# Reading a Nanobody Interface Around One Glutamate

On one helix of this target sits a glutamate that touches all three variable loops of the binder at once: a leucine, a phenylalanine and an arginine all meet at this negative charge. The target is a helix-turn-helix transcriptional regulator from Larkinella, a member of a class of proteins that typically bind DNA. The binder is a nanobody, a single antibody domain whose loops CDR1, CDR2 and CDR3 do most of the contacting.

Target sequence: MNPFQSVAVRDHTVLKLWGQIEQNIDNPDLSVTDLLESAAMSRTNLYRRLTAKTGMSATAFIRYVRLTKARDLLLDQTDLTISEIAFSVGFNSLSYFTKRFTEVFGVCPRRYQETHELKPLSEHPFKFLEHALKG

Starting binder sequence: QVQLVESGGGLVQAGGSLRLSCAASGSDVSIILQGWYRQAPGKQRELVATIFRRGITNYADSVKGRFTISRDNAKNTVYLQMNSLKPEDTAVYYCRHLVLQSARFGIYWGQGTQVTVSS

Co-folded model of the target and the binder:
Amino acid sequence: MNPFQSVAVRDHTVLKLWGQIEQNIDNPDLSVTDLLESAAMSRTNLYRRLTAKTGMSATAFIRYVRLTKARDLLLDQTDLTISEIAFSVGFNSLSYFTKRFTEVFGVCPRRYQETHELKPLSEHPFKFLEHALKG
Amino acid sequence: QVQLVESGGGLVQAGGSLRLSCAASGSDVSIILQGWYRQAPGKQRELVATIFRRGITNYADSVKGRFTISRDNAKNTVYLQMNSLKPEDTAVYYCRHLVLQSARFGIYWGQGTQVTVSS
């Protein structure tokens, strides 16, 4: 689920970028440059807009989209391994995926798959997304 | 919708070889992960081999070195070359694909093809 579709945080540019990342989610080489070309935006404008609306760099935003899609797969697709999920959303390493997933959601992927519970993210650096992550 | 059709199963003596095929049909989908699973009578379905769109392959320890997964993107077909077959490889083999369609993931399974390895 895209947490930026909520009326409270809706932004046309953020929703467009989210969709562009989703369409190439498994490509580990998807980059900020690809987003700039697709959005027809300068680098300065993209970073300013993302920081103002999400509190994230473009690199962190791409990673956050990937982690969110992995979270959904962990709940819905019990016949995929955690490694298969990580690589399918564009990570190159299971250990790196596990680290970043745990940083964002407060539990490791295996534990989340078992319990369907997230840790509260009140101190998370992405505070604009806190209510969407809890919802 | 995506439909998967397996073929190439059959009866073979131990030490022999078979090549399974899984043809995918359906429009406007991106296939992210393609794979083979198997299920022997009375056992749970288990992973055999997978191949990601970006080319990474993965194999179960029990088949590594004997089985090879490959694909022909022009035909939307994934293959499993099975060499040095053993009686414990006897199972129904299923292909399974993870697809991305309209930014949503979907999983599709074939109906299966029987592989029987006699001693």

Residue numbers count straight along each chain as shown, not by an antibody scheme. "Stronger" and "weaker" here reflect how good an interface is predicted to be; the structures are computed too, and no experiment stands behind either.

The glutamate is Glu84 of the target. In the starting design, binder Leu33 (CDR1) and Phe52 (CDR2) pack against it, and binder Arg96 (CDR3) forms a salt bridge with it. To one side, binder Arg53 pairs with target Asp26; to another, binder Phe105 rests among target Ile25, Lys69, Leu73 and Val89. Each candidate below changes the best design so far, called the incumbent, which at first is this starting design.

## CDR2 along the target's loop and helix

Problem: Suppose arginine 53 to proline were introduced into CDR2 of the binder. What would happen to its binding?

Solution: It would probably weaken, and by a large margin, so the incumbent stays. Arg53 forms a salt bridge with target Asp26. Proline has no charge to offer that aspartate, which may explain much of the predicted loss. The modelled position of Pro53 is itself unreliable, so its new surroundings can't be read.

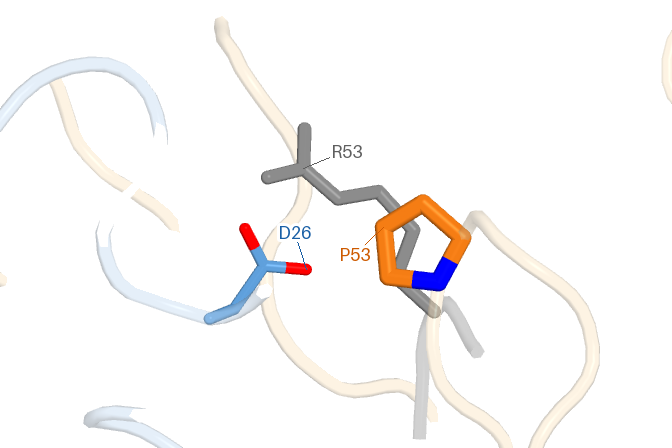
Close-up of arginine 53 to proline near target Asp26, with the old side chain gray, the new one orange and the target blue. These views use one predicted model apiece and draw its polar contacts as dashes; the discussion ignores those that don't recur across predictions.

Problem: Now a pair: arginine 54 to tyrosine in CDR2, and isoleucine 107 to threonine in CDR3. Which better describes this candidate: a stronger binder than the incumbent, or a weaker one?

Solution: A stronger binder, by prediction, and it becomes the incumbent. Arg54 packs on target Pro28 and hydrogen-bonds to Asn92 and to the backbone of Phe91. Tyr54 gives up those hydrogen bonds and lies against Asp26, Asn27 and Pro28. Thr107 trades packing on target Gln77 and Leu80 for a hydrogen bond to Gln77, while binder Arg96 now packs on Leu80. The broad aromatic ring at 54 may suit the target loop, but the pair arrives together, so neither substitution can claim the gain.

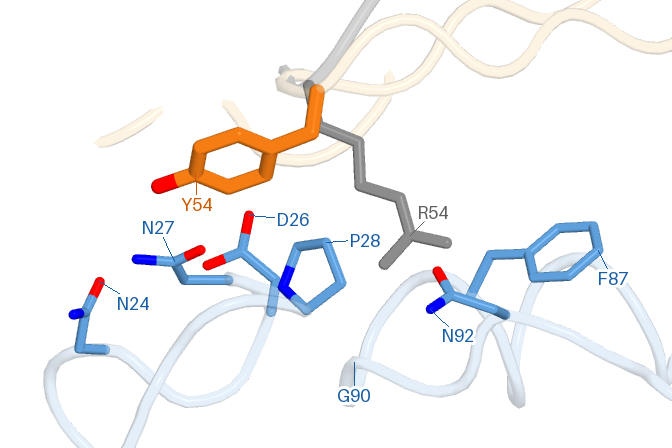
Close-up of arginine 54 to tyrosine, with target Asp26, Asn27, Pro28 and Asn92 among the residues drawn.

Problem: Does asparagine 58 to glutamate, at the far end of CDR2, strengthen or weaken the complex with the target?

Solution: It strengthens it, according to the prediction, and the candidate is carried forward. Asn58 only brushes target Thr81, Ser83 and Glu84. Glu58 hydrogen-bonds to Ser83 and packs on Phe87. The longer side chain probably helps by turning a loose approach into definite contacts.

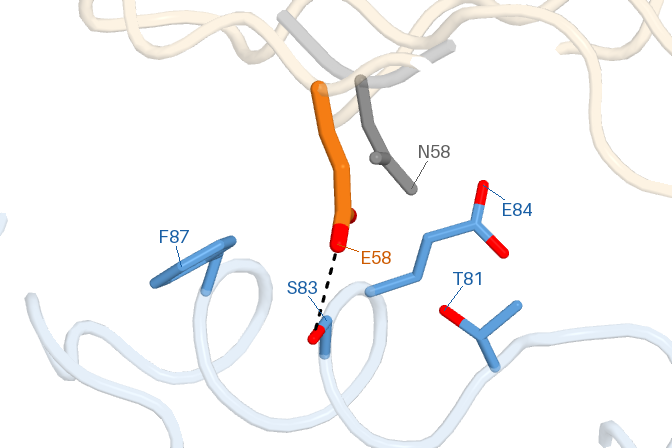
Close-up of asparagine 58 to glutamate, with target Thr81, Ser83, Glu84 and Phe87.

## The tip of CDR3

Problem: Suppose alanine 103 to glycine were introduced into CDR3. What would happen to binding?

Solution: Probably little change at all, so the incumbent stays. Ala103 packs on target Glu22, and its backbone hydrogen-bonds to target Lys69. Gly103 loses the first contact and keeps the second. Since the side chain removed is only a methyl group, a small predicted effect is unsurprising.

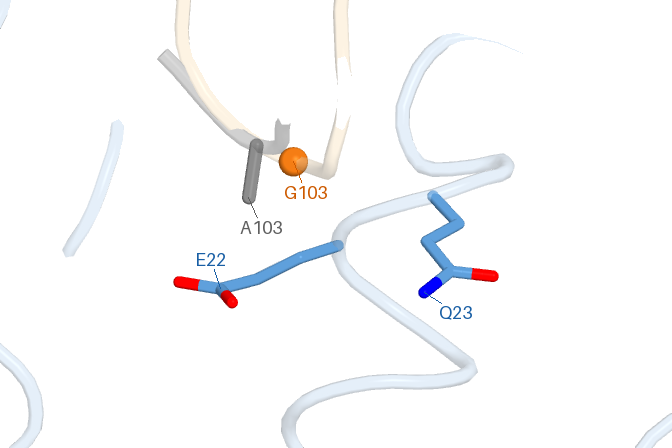
Close-up of alanine 103 to glycine, with target Glu22 and Gln23.

Problem: Next door, serine 102 becomes aspartate. Which better describes the candidate: a stronger binder than the incumbent, or a weaker one?

Solution: Neither; it is predicted to bind about equally well, and the incumbent is kept. Ser102 makes no lasting contact with the target, and nor does Asp102. A new negative charge with no partner in reach plausibly counts for little.

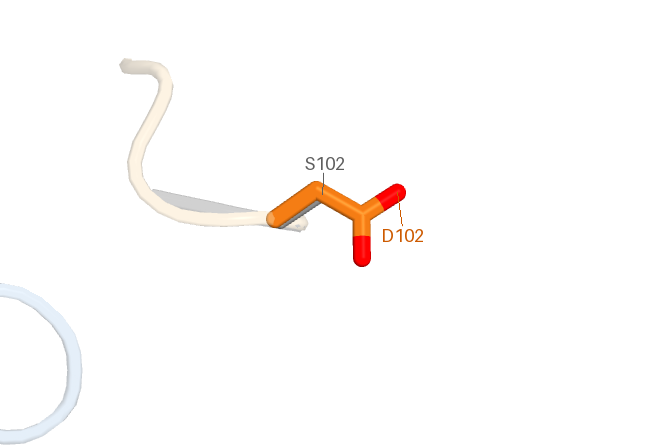
Close-up of serine 102 to aspartate, where no target residue is close enough to be drawn.

## CDR1 and the nonpolar side chains around it

Problem: Do leucine 33 to tyrosine in CDR1 and leucine 100 to valine in CDR3, made together, strengthen or weaken the complex?

Solution: They weaken it, with a large predicted drop, and the incumbent holds. Leu33 packs on target Glu84; Tyr33 keeps that contact and adds Leu80. Leu100 grazes target Glu22, Gln23 and Ile25, whereas Val100 reaches nothing steadily. Binder Arg96 gains a salt bridge with target Asp79, but binder Leu47 no longer packs on Glu84, nor Ala103 on Glu22. Tyrosine's extra bulk may disturb its neighbors, though the pair hides which substitution matters more.

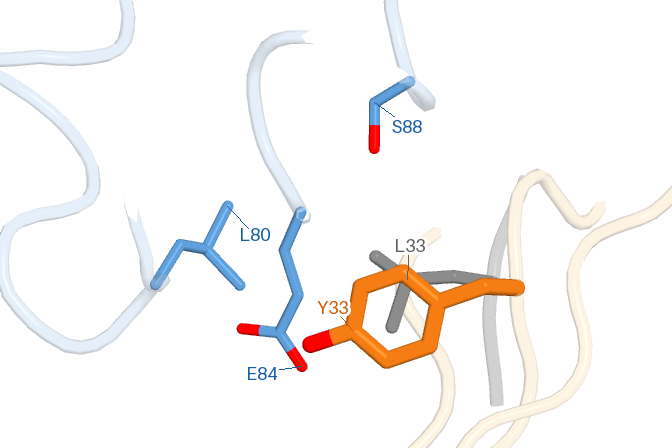
Close-up of leucine 33 to tyrosine, with target Leu80, Glu84 and Ser88.

Problem: Suppose tyrosine 54 to leucine in CDR2 and leucine 98 to asparagine in CDR3 were introduced together. What would happen to binding?

Solution: It would likely weaken a great deal, leaving the incumbent in place. Tyr54 packs on target Asp26, Asn27 and Pro28, and Leu98 on Gln77 and Leu80. Neither replacement has a trustworthy modelled position, so the new contacts can't explain the result. One possible factor is that polar asparagine is a poor match for the nonpolar Leu80, but the two substitutions are not separated.

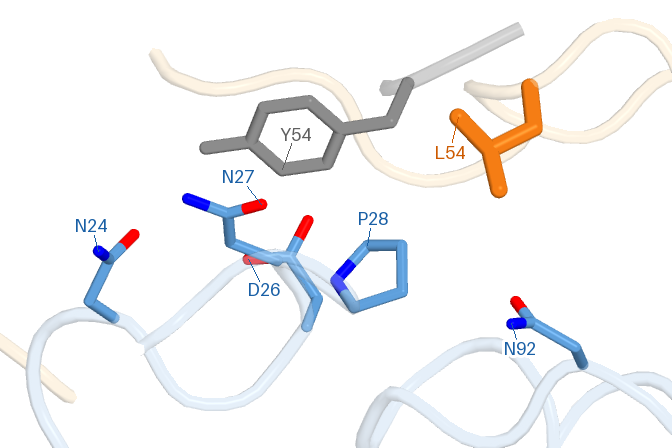
Close-up of tyrosine 54 to leucine, with target Asp26, Asn27, Pro28 and Asn92 among the residues drawn.

Problem: Isoleucine 32 to phenylalanine puts an aromatic ring in CDR1. Is this candidate a stronger binder than the incumbent, or a weaker one?

Solution: A weaker one, and by a wide predicted margin; the incumbent stays. Ile32 packs on target Asp26 and Ser88. Phe32 is not placed reliably, so its contacts are unknown. The ring may simply be too large for the space isoleucine fills.

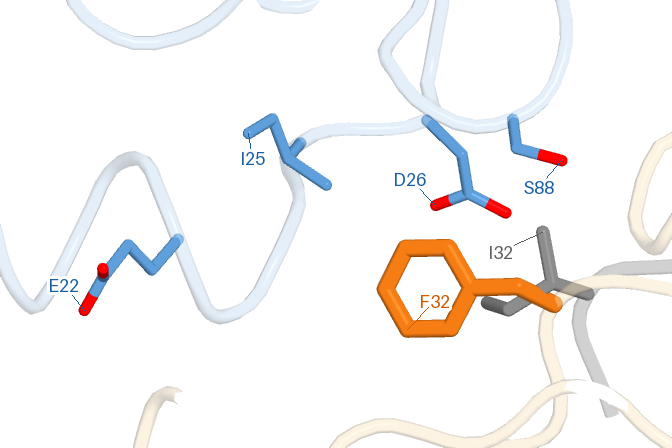
Close-up of isoleucine 32 to phenylalanine, with target Glu22, Ile25, Asp26 and Ser88.

Problem: Does serine 30 to isoleucine, also in CDR1, strengthen or weaken the complex with the target?

Solution: It is expected to do neither, and the incumbent remains. Ser30 has no steady partner on the target, and Ile30 merely skims Gln23. So slight a contact probably adds little.

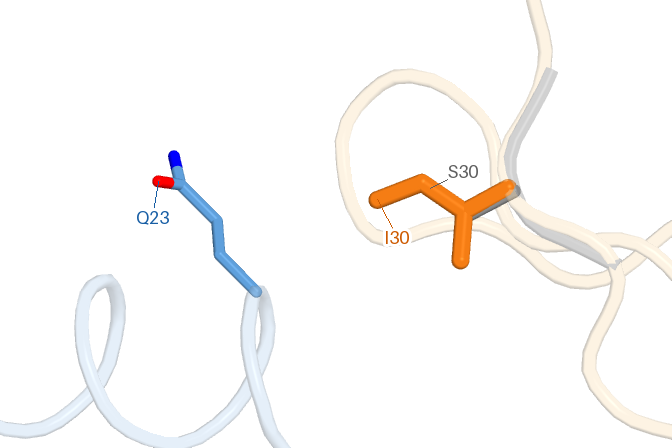
Close-up of serine 30 to isoleucine, with target Gln23.

Problem: Suppose leucine 33 to arginine in CDR1 and phenylalanine 105 to isoleucine in CDR3 were introduced together. What would happen to binding?

Solution: It would probably weaken severely, so the incumbent is unchanged. Arg33 does form a salt bridge with target Glu84, where Leu33 packs, and binder Arg96 gains one with Asp79. Yet binder Tyr37 and Thr50 lose their hydrogen bonds to Glu84, and Ile32 its contact with Ser88. Phe105 packs on target Ile25, Lys69 and Leu73; Ile105 loses Ile25. The new charge may win Glu84 at its neighbors' expense, but the smaller side chain at 105 could be equally to blame.

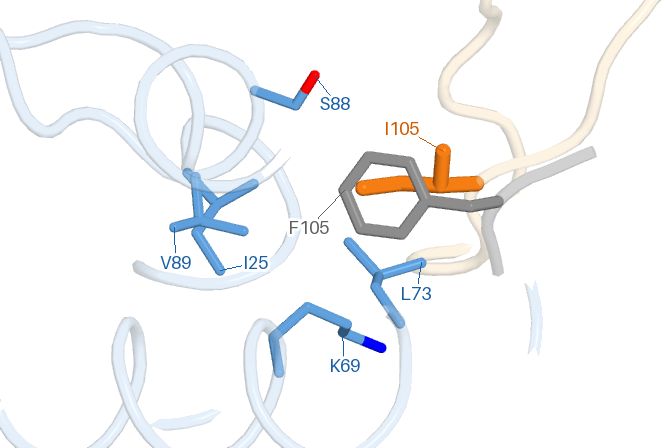
Close-up of phenylalanine 105 to isoleucine, with target Ile25, Lys69, Leu73, Ser88 and Val89.

## CDR3 beside Gln77, Asp79 and Leu80

Problem: Glycine 106 to serine adds a small polar side chain to CDR3. Which better describes the candidate: a stronger binder than the incumbent, or a weaker one?

Solution: Neither; the two are predicted to be about equal, and the incumbent stays. Gly106 has no steady contact with the target, and Ser106 just reaches the edge of Gln77. The added group is probably too small to matter much here.

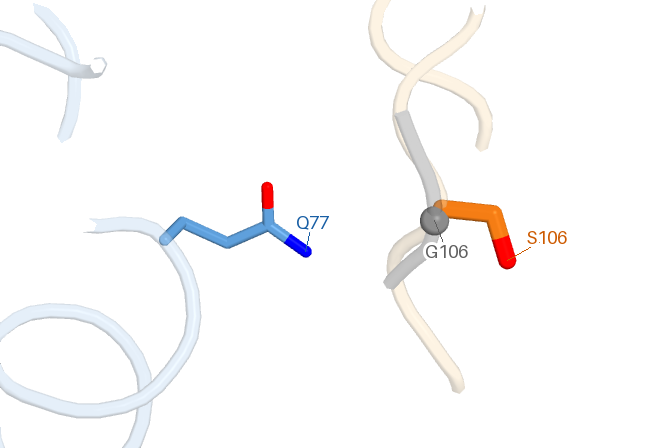
Close-up of glycine 106 to serine, with target Gln77.

Problem: Do isoleucine 32 to threonine in CDR1 and leucine 100 to serine in CDR3, taken together, strengthen or weaken the complex?

Solution: They weaken it, with another large predicted loss, and the incumbent is retained. Thr32 still packs on target Asp26 and Ser88, as Ile32 does. Ser100 loses Leu100's light touch on Glu22, Gln23 and Ile25. Binder Leu47 leaves Glu84, and Arg96 exchanges packing on Leu80 for a salt bridge with Glu84. These shifts don't fully explain so large a drop; the loss of nonpolar surface at both positions may contribute.

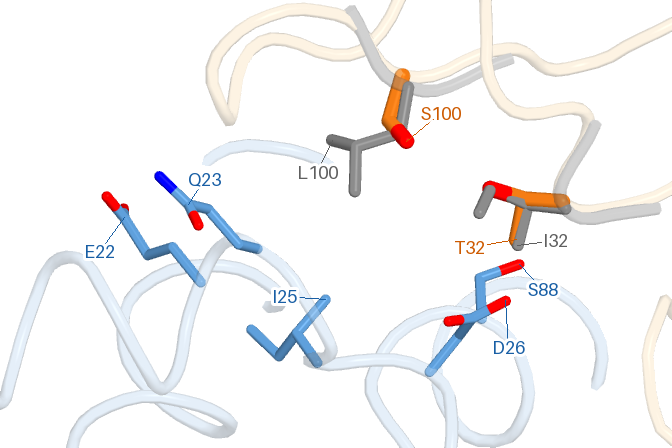
Close-up of isoleucine 32 to threonine and leucine 100 to serine, with target Glu22, Gln23, Ile25, Asp26 and Ser88.

Problem: Suppose arginine 96 to leucine were introduced at the start of CDR3. What would happen to binding?

Solution: It would likely weaken, so the incumbent stands. Arg96 hydrogen-bonds to target Gln77 and packs on Asp79 and Leu80. Leu96 keeps only Leu80. A nonpolar side chain can't answer the polar and negatively charged residues here, which is a plausible reason for the predicted loss.

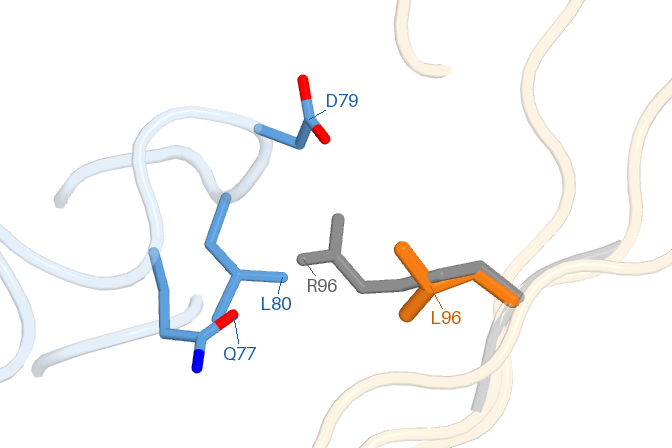
Close-up of arginine 96 to leucine, with target Gln77, Asp79 and Leu80.

## The aromatic positions, CDR2 to CDR3

Problem: Phenylalanine 52 to asparagine removes an aromatic ring from CDR2. Is the candidate a stronger binder than the incumbent, or a weaker one?

Solution: A much weaker one, by prediction; the incumbent stays. Phe52 packs on target Glu84 and Phe87. Asn52 loses Glu84 and hardly meets Phe87. The small polar side chain probably can't replace the ring's broad nonpolar surface.

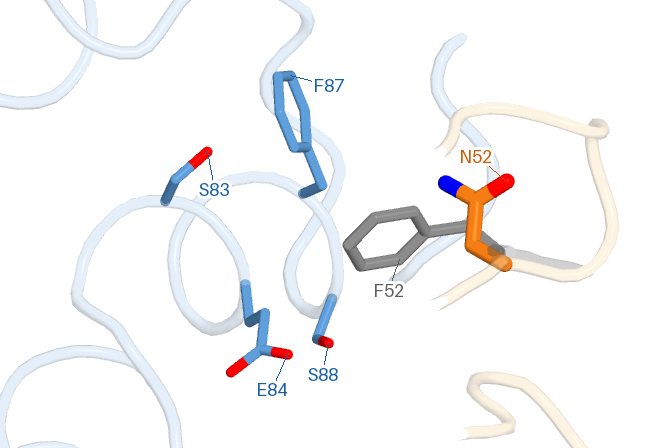
Close-up of phenylalanine 52 to asparagine, with target Ser83, Glu84, Phe87 and Ser88.

Problem: Four substitutions come together: threonine 50 to asparagine and glutamate 58 to glutamine in CDR2, with leucine 100 to tyrosine and phenylalanine 105 to leucine in CDR3. Do they strengthen or weaken the complex?

Solution: They weaken it, again by a large predicted amount, and the incumbent is kept. Asn50 keeps the hydrogen bond to target Glu84, and Gln58 keeps both the one to Ser83 and the packing on Phe87. Tyr100 only skims Ile25 and Lys69. Leu105 retains Leu73 but loses Ile25 and Lys69. Binder Leu47, Arg96 and Ala103 also lose packing on Glu84, Leu80 and Glu22 respectively, despite a new salt bridge from Arg96 to Glu84. The smaller, non-aromatic side chain at 105 is a reasonable suspect, but nothing isolates it.

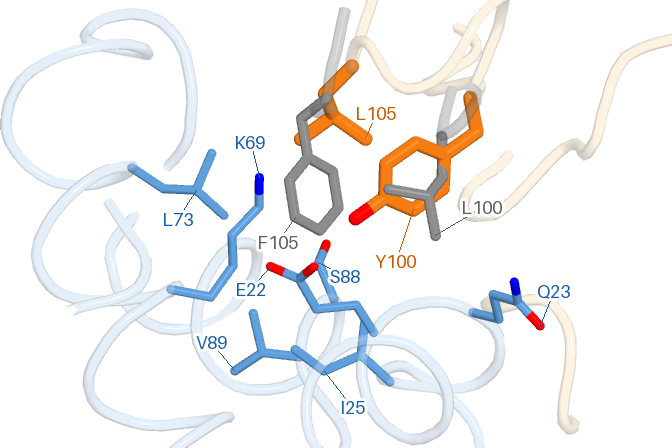
Close-up of phenylalanine 105 to leucine and leucine 100 to tyrosine, with target Ile25, Lys69 and Leu73 among the residues drawn.

Problem: Suppose leucine 100 to serine were introduced alone. What would happen to binding?

Solution: Probably little change at all; the incumbent stays. Leu100's faint contacts with target Glu22, Gln23 and Ile25 disappear, but they are probably too slight to miss. This also casts light on the earlier pairing with threonine 32: the large predicted loss there more likely stems from position 32, or from the combination, than from Ser100 itself.

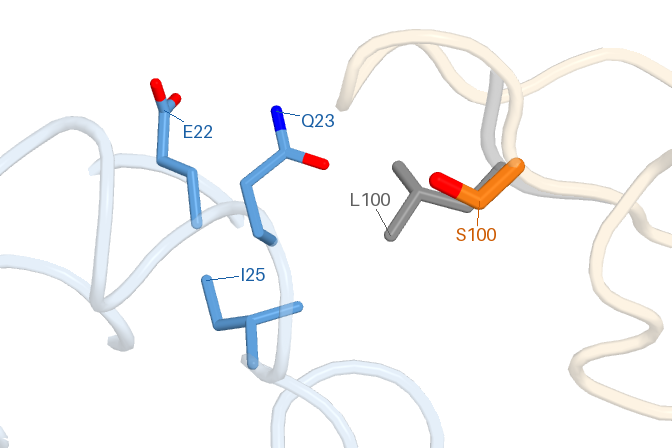
Close-up of leucine 100 to serine, with target Glu22, Gln23 and Ile25.

Problem: Another four arrive together: phenylalanine 52 to tyrosine and isoleucine 56 to arginine in CDR2, alanine 103 to glycine and arginine 104 to glutamate in CDR3. Is this a stronger binder than the incumbent, or a weaker one?

Solution: A stronger binder, the prediction says, and it becomes the incumbent. Tyr52 keeps the packing on target Glu84 and Phe87. Arg56 stays on Phe87, as Ile56 does, and adds a hydrogen bond to the backbone of Asn92. Gly103 keeps its backbone hydrogen bond to Lys69 but not the packing on Glu22. Arg104 has no steady partner, while Glu104 forms a salt bridge with Lys69. Binder Leu33 also gains Leu80. Opposite charges at 104 and Lys69 offer one plausible reason for the gain; glycine 103 alone changes little, but the other three are not separated.

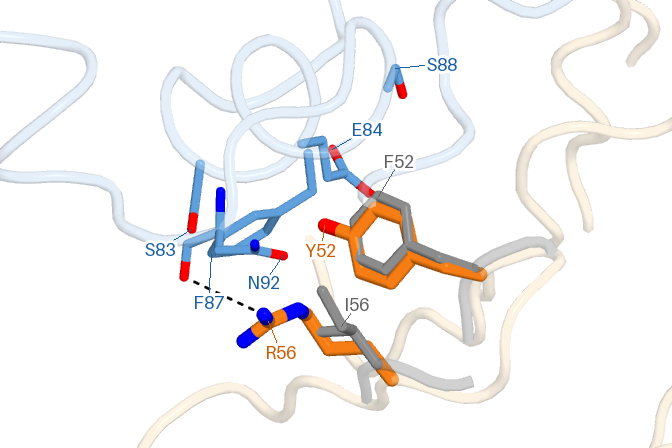
Close-up of phenylalanine 52 to tyrosine and isoleucine 56 to arginine, with target Ser83, Glu84, Phe87, Ser88 and Asn92.

Problem: Do arginine 53 to lysine in CDR2 and phenylalanine 105 to leucine in CDR3, made together, strengthen or weaken the complex?

Solution: They are predicted to weaken it, so the incumbent stays. Lys53 preserves the salt bridge with target Asp26. Phe105 packs on Ile25, Leu73, Ser88 and Val89; Leu105 keeps Leu73, gains Lys69 and loses the rest. Binder Leu100 moves from Gln23 to Ile25, and Gly103 loses its backbone hydrogen bond to Lys69. The contacts point toward the lost aromatic ring at 105, though lysine 53 can't be cleared.

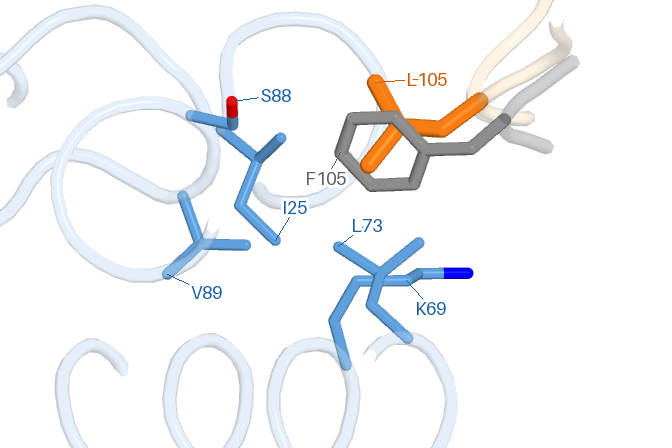
Close-up of phenylalanine 105 to leucine, with target Ile25, Lys69, Leu73, Ser88 and Val89.

## The assembled interface

The best design is therefore the one carrying tyrosines 52 and 54, arginine 56, glutamates 58 and 104, glycine 103 and threonine 107. It is predicted to be far better than the starting design.

Final binder sequence: QVQLVESGGGLVQAGGSLRLSCAASGSDVSIILQGWYRQAPGKQRELVATIYRYGRTEYADSVKGRFTISRDNAKNTVYLQMNSLKPEDTAVYYCRHLVLQSGEFGTYWGQGTQVTVSS

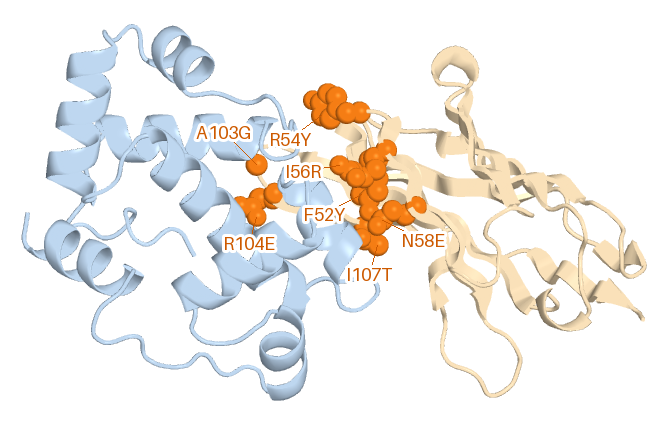
The whole final complex, with the target pale blue, the binder pale orange and the side chains that differ from the start as orange spheres.

## What this target wants from a binder

The predictions favor an aromatic side chain at binder position 52, against target Glu84 and Phe87: asparagine there costs a great deal, while tyrosine belongs to a winning group. They favor isoleucine at 32, beside Asp26 and Ser88; phenylalanine fails alone, and threonine fails in a pair whose other member is harmless by itself. Position 96 favors arginine near Gln77, Asp79 and Leu80, and 58 favors glutamate, reaching Ser83 and Phe87.

At 53, arginine suits Asp26 and proline is best avoided; lysine keeps the salt bridge but appears only in a losing pair. Phenylalanine at 105 looks valuable in the pocket around Ile25 and Leu73, since every smaller replacement loses Ile25 and ranks lower, though always in company. Leucine at 33 and 98 and tyrosine at 54 deserve similar, cautious respect. Glutamate 104 facing Lys69, arginine 56 and threonine 107 look promising, but none is tested alone.

Positions 30, 100, 102, 103 and 106 appear forgiving of the single substitutions tried. The broader lesson is that a new salt bridge doesn't guarantee a better predicted interface: arginine 33 gains one with Glu84 while its neighbors lose their hold on the same residue. The predictions favor adding charge where a partner waits unused, and keeping the nonpolar and aromatic contacts around it intact.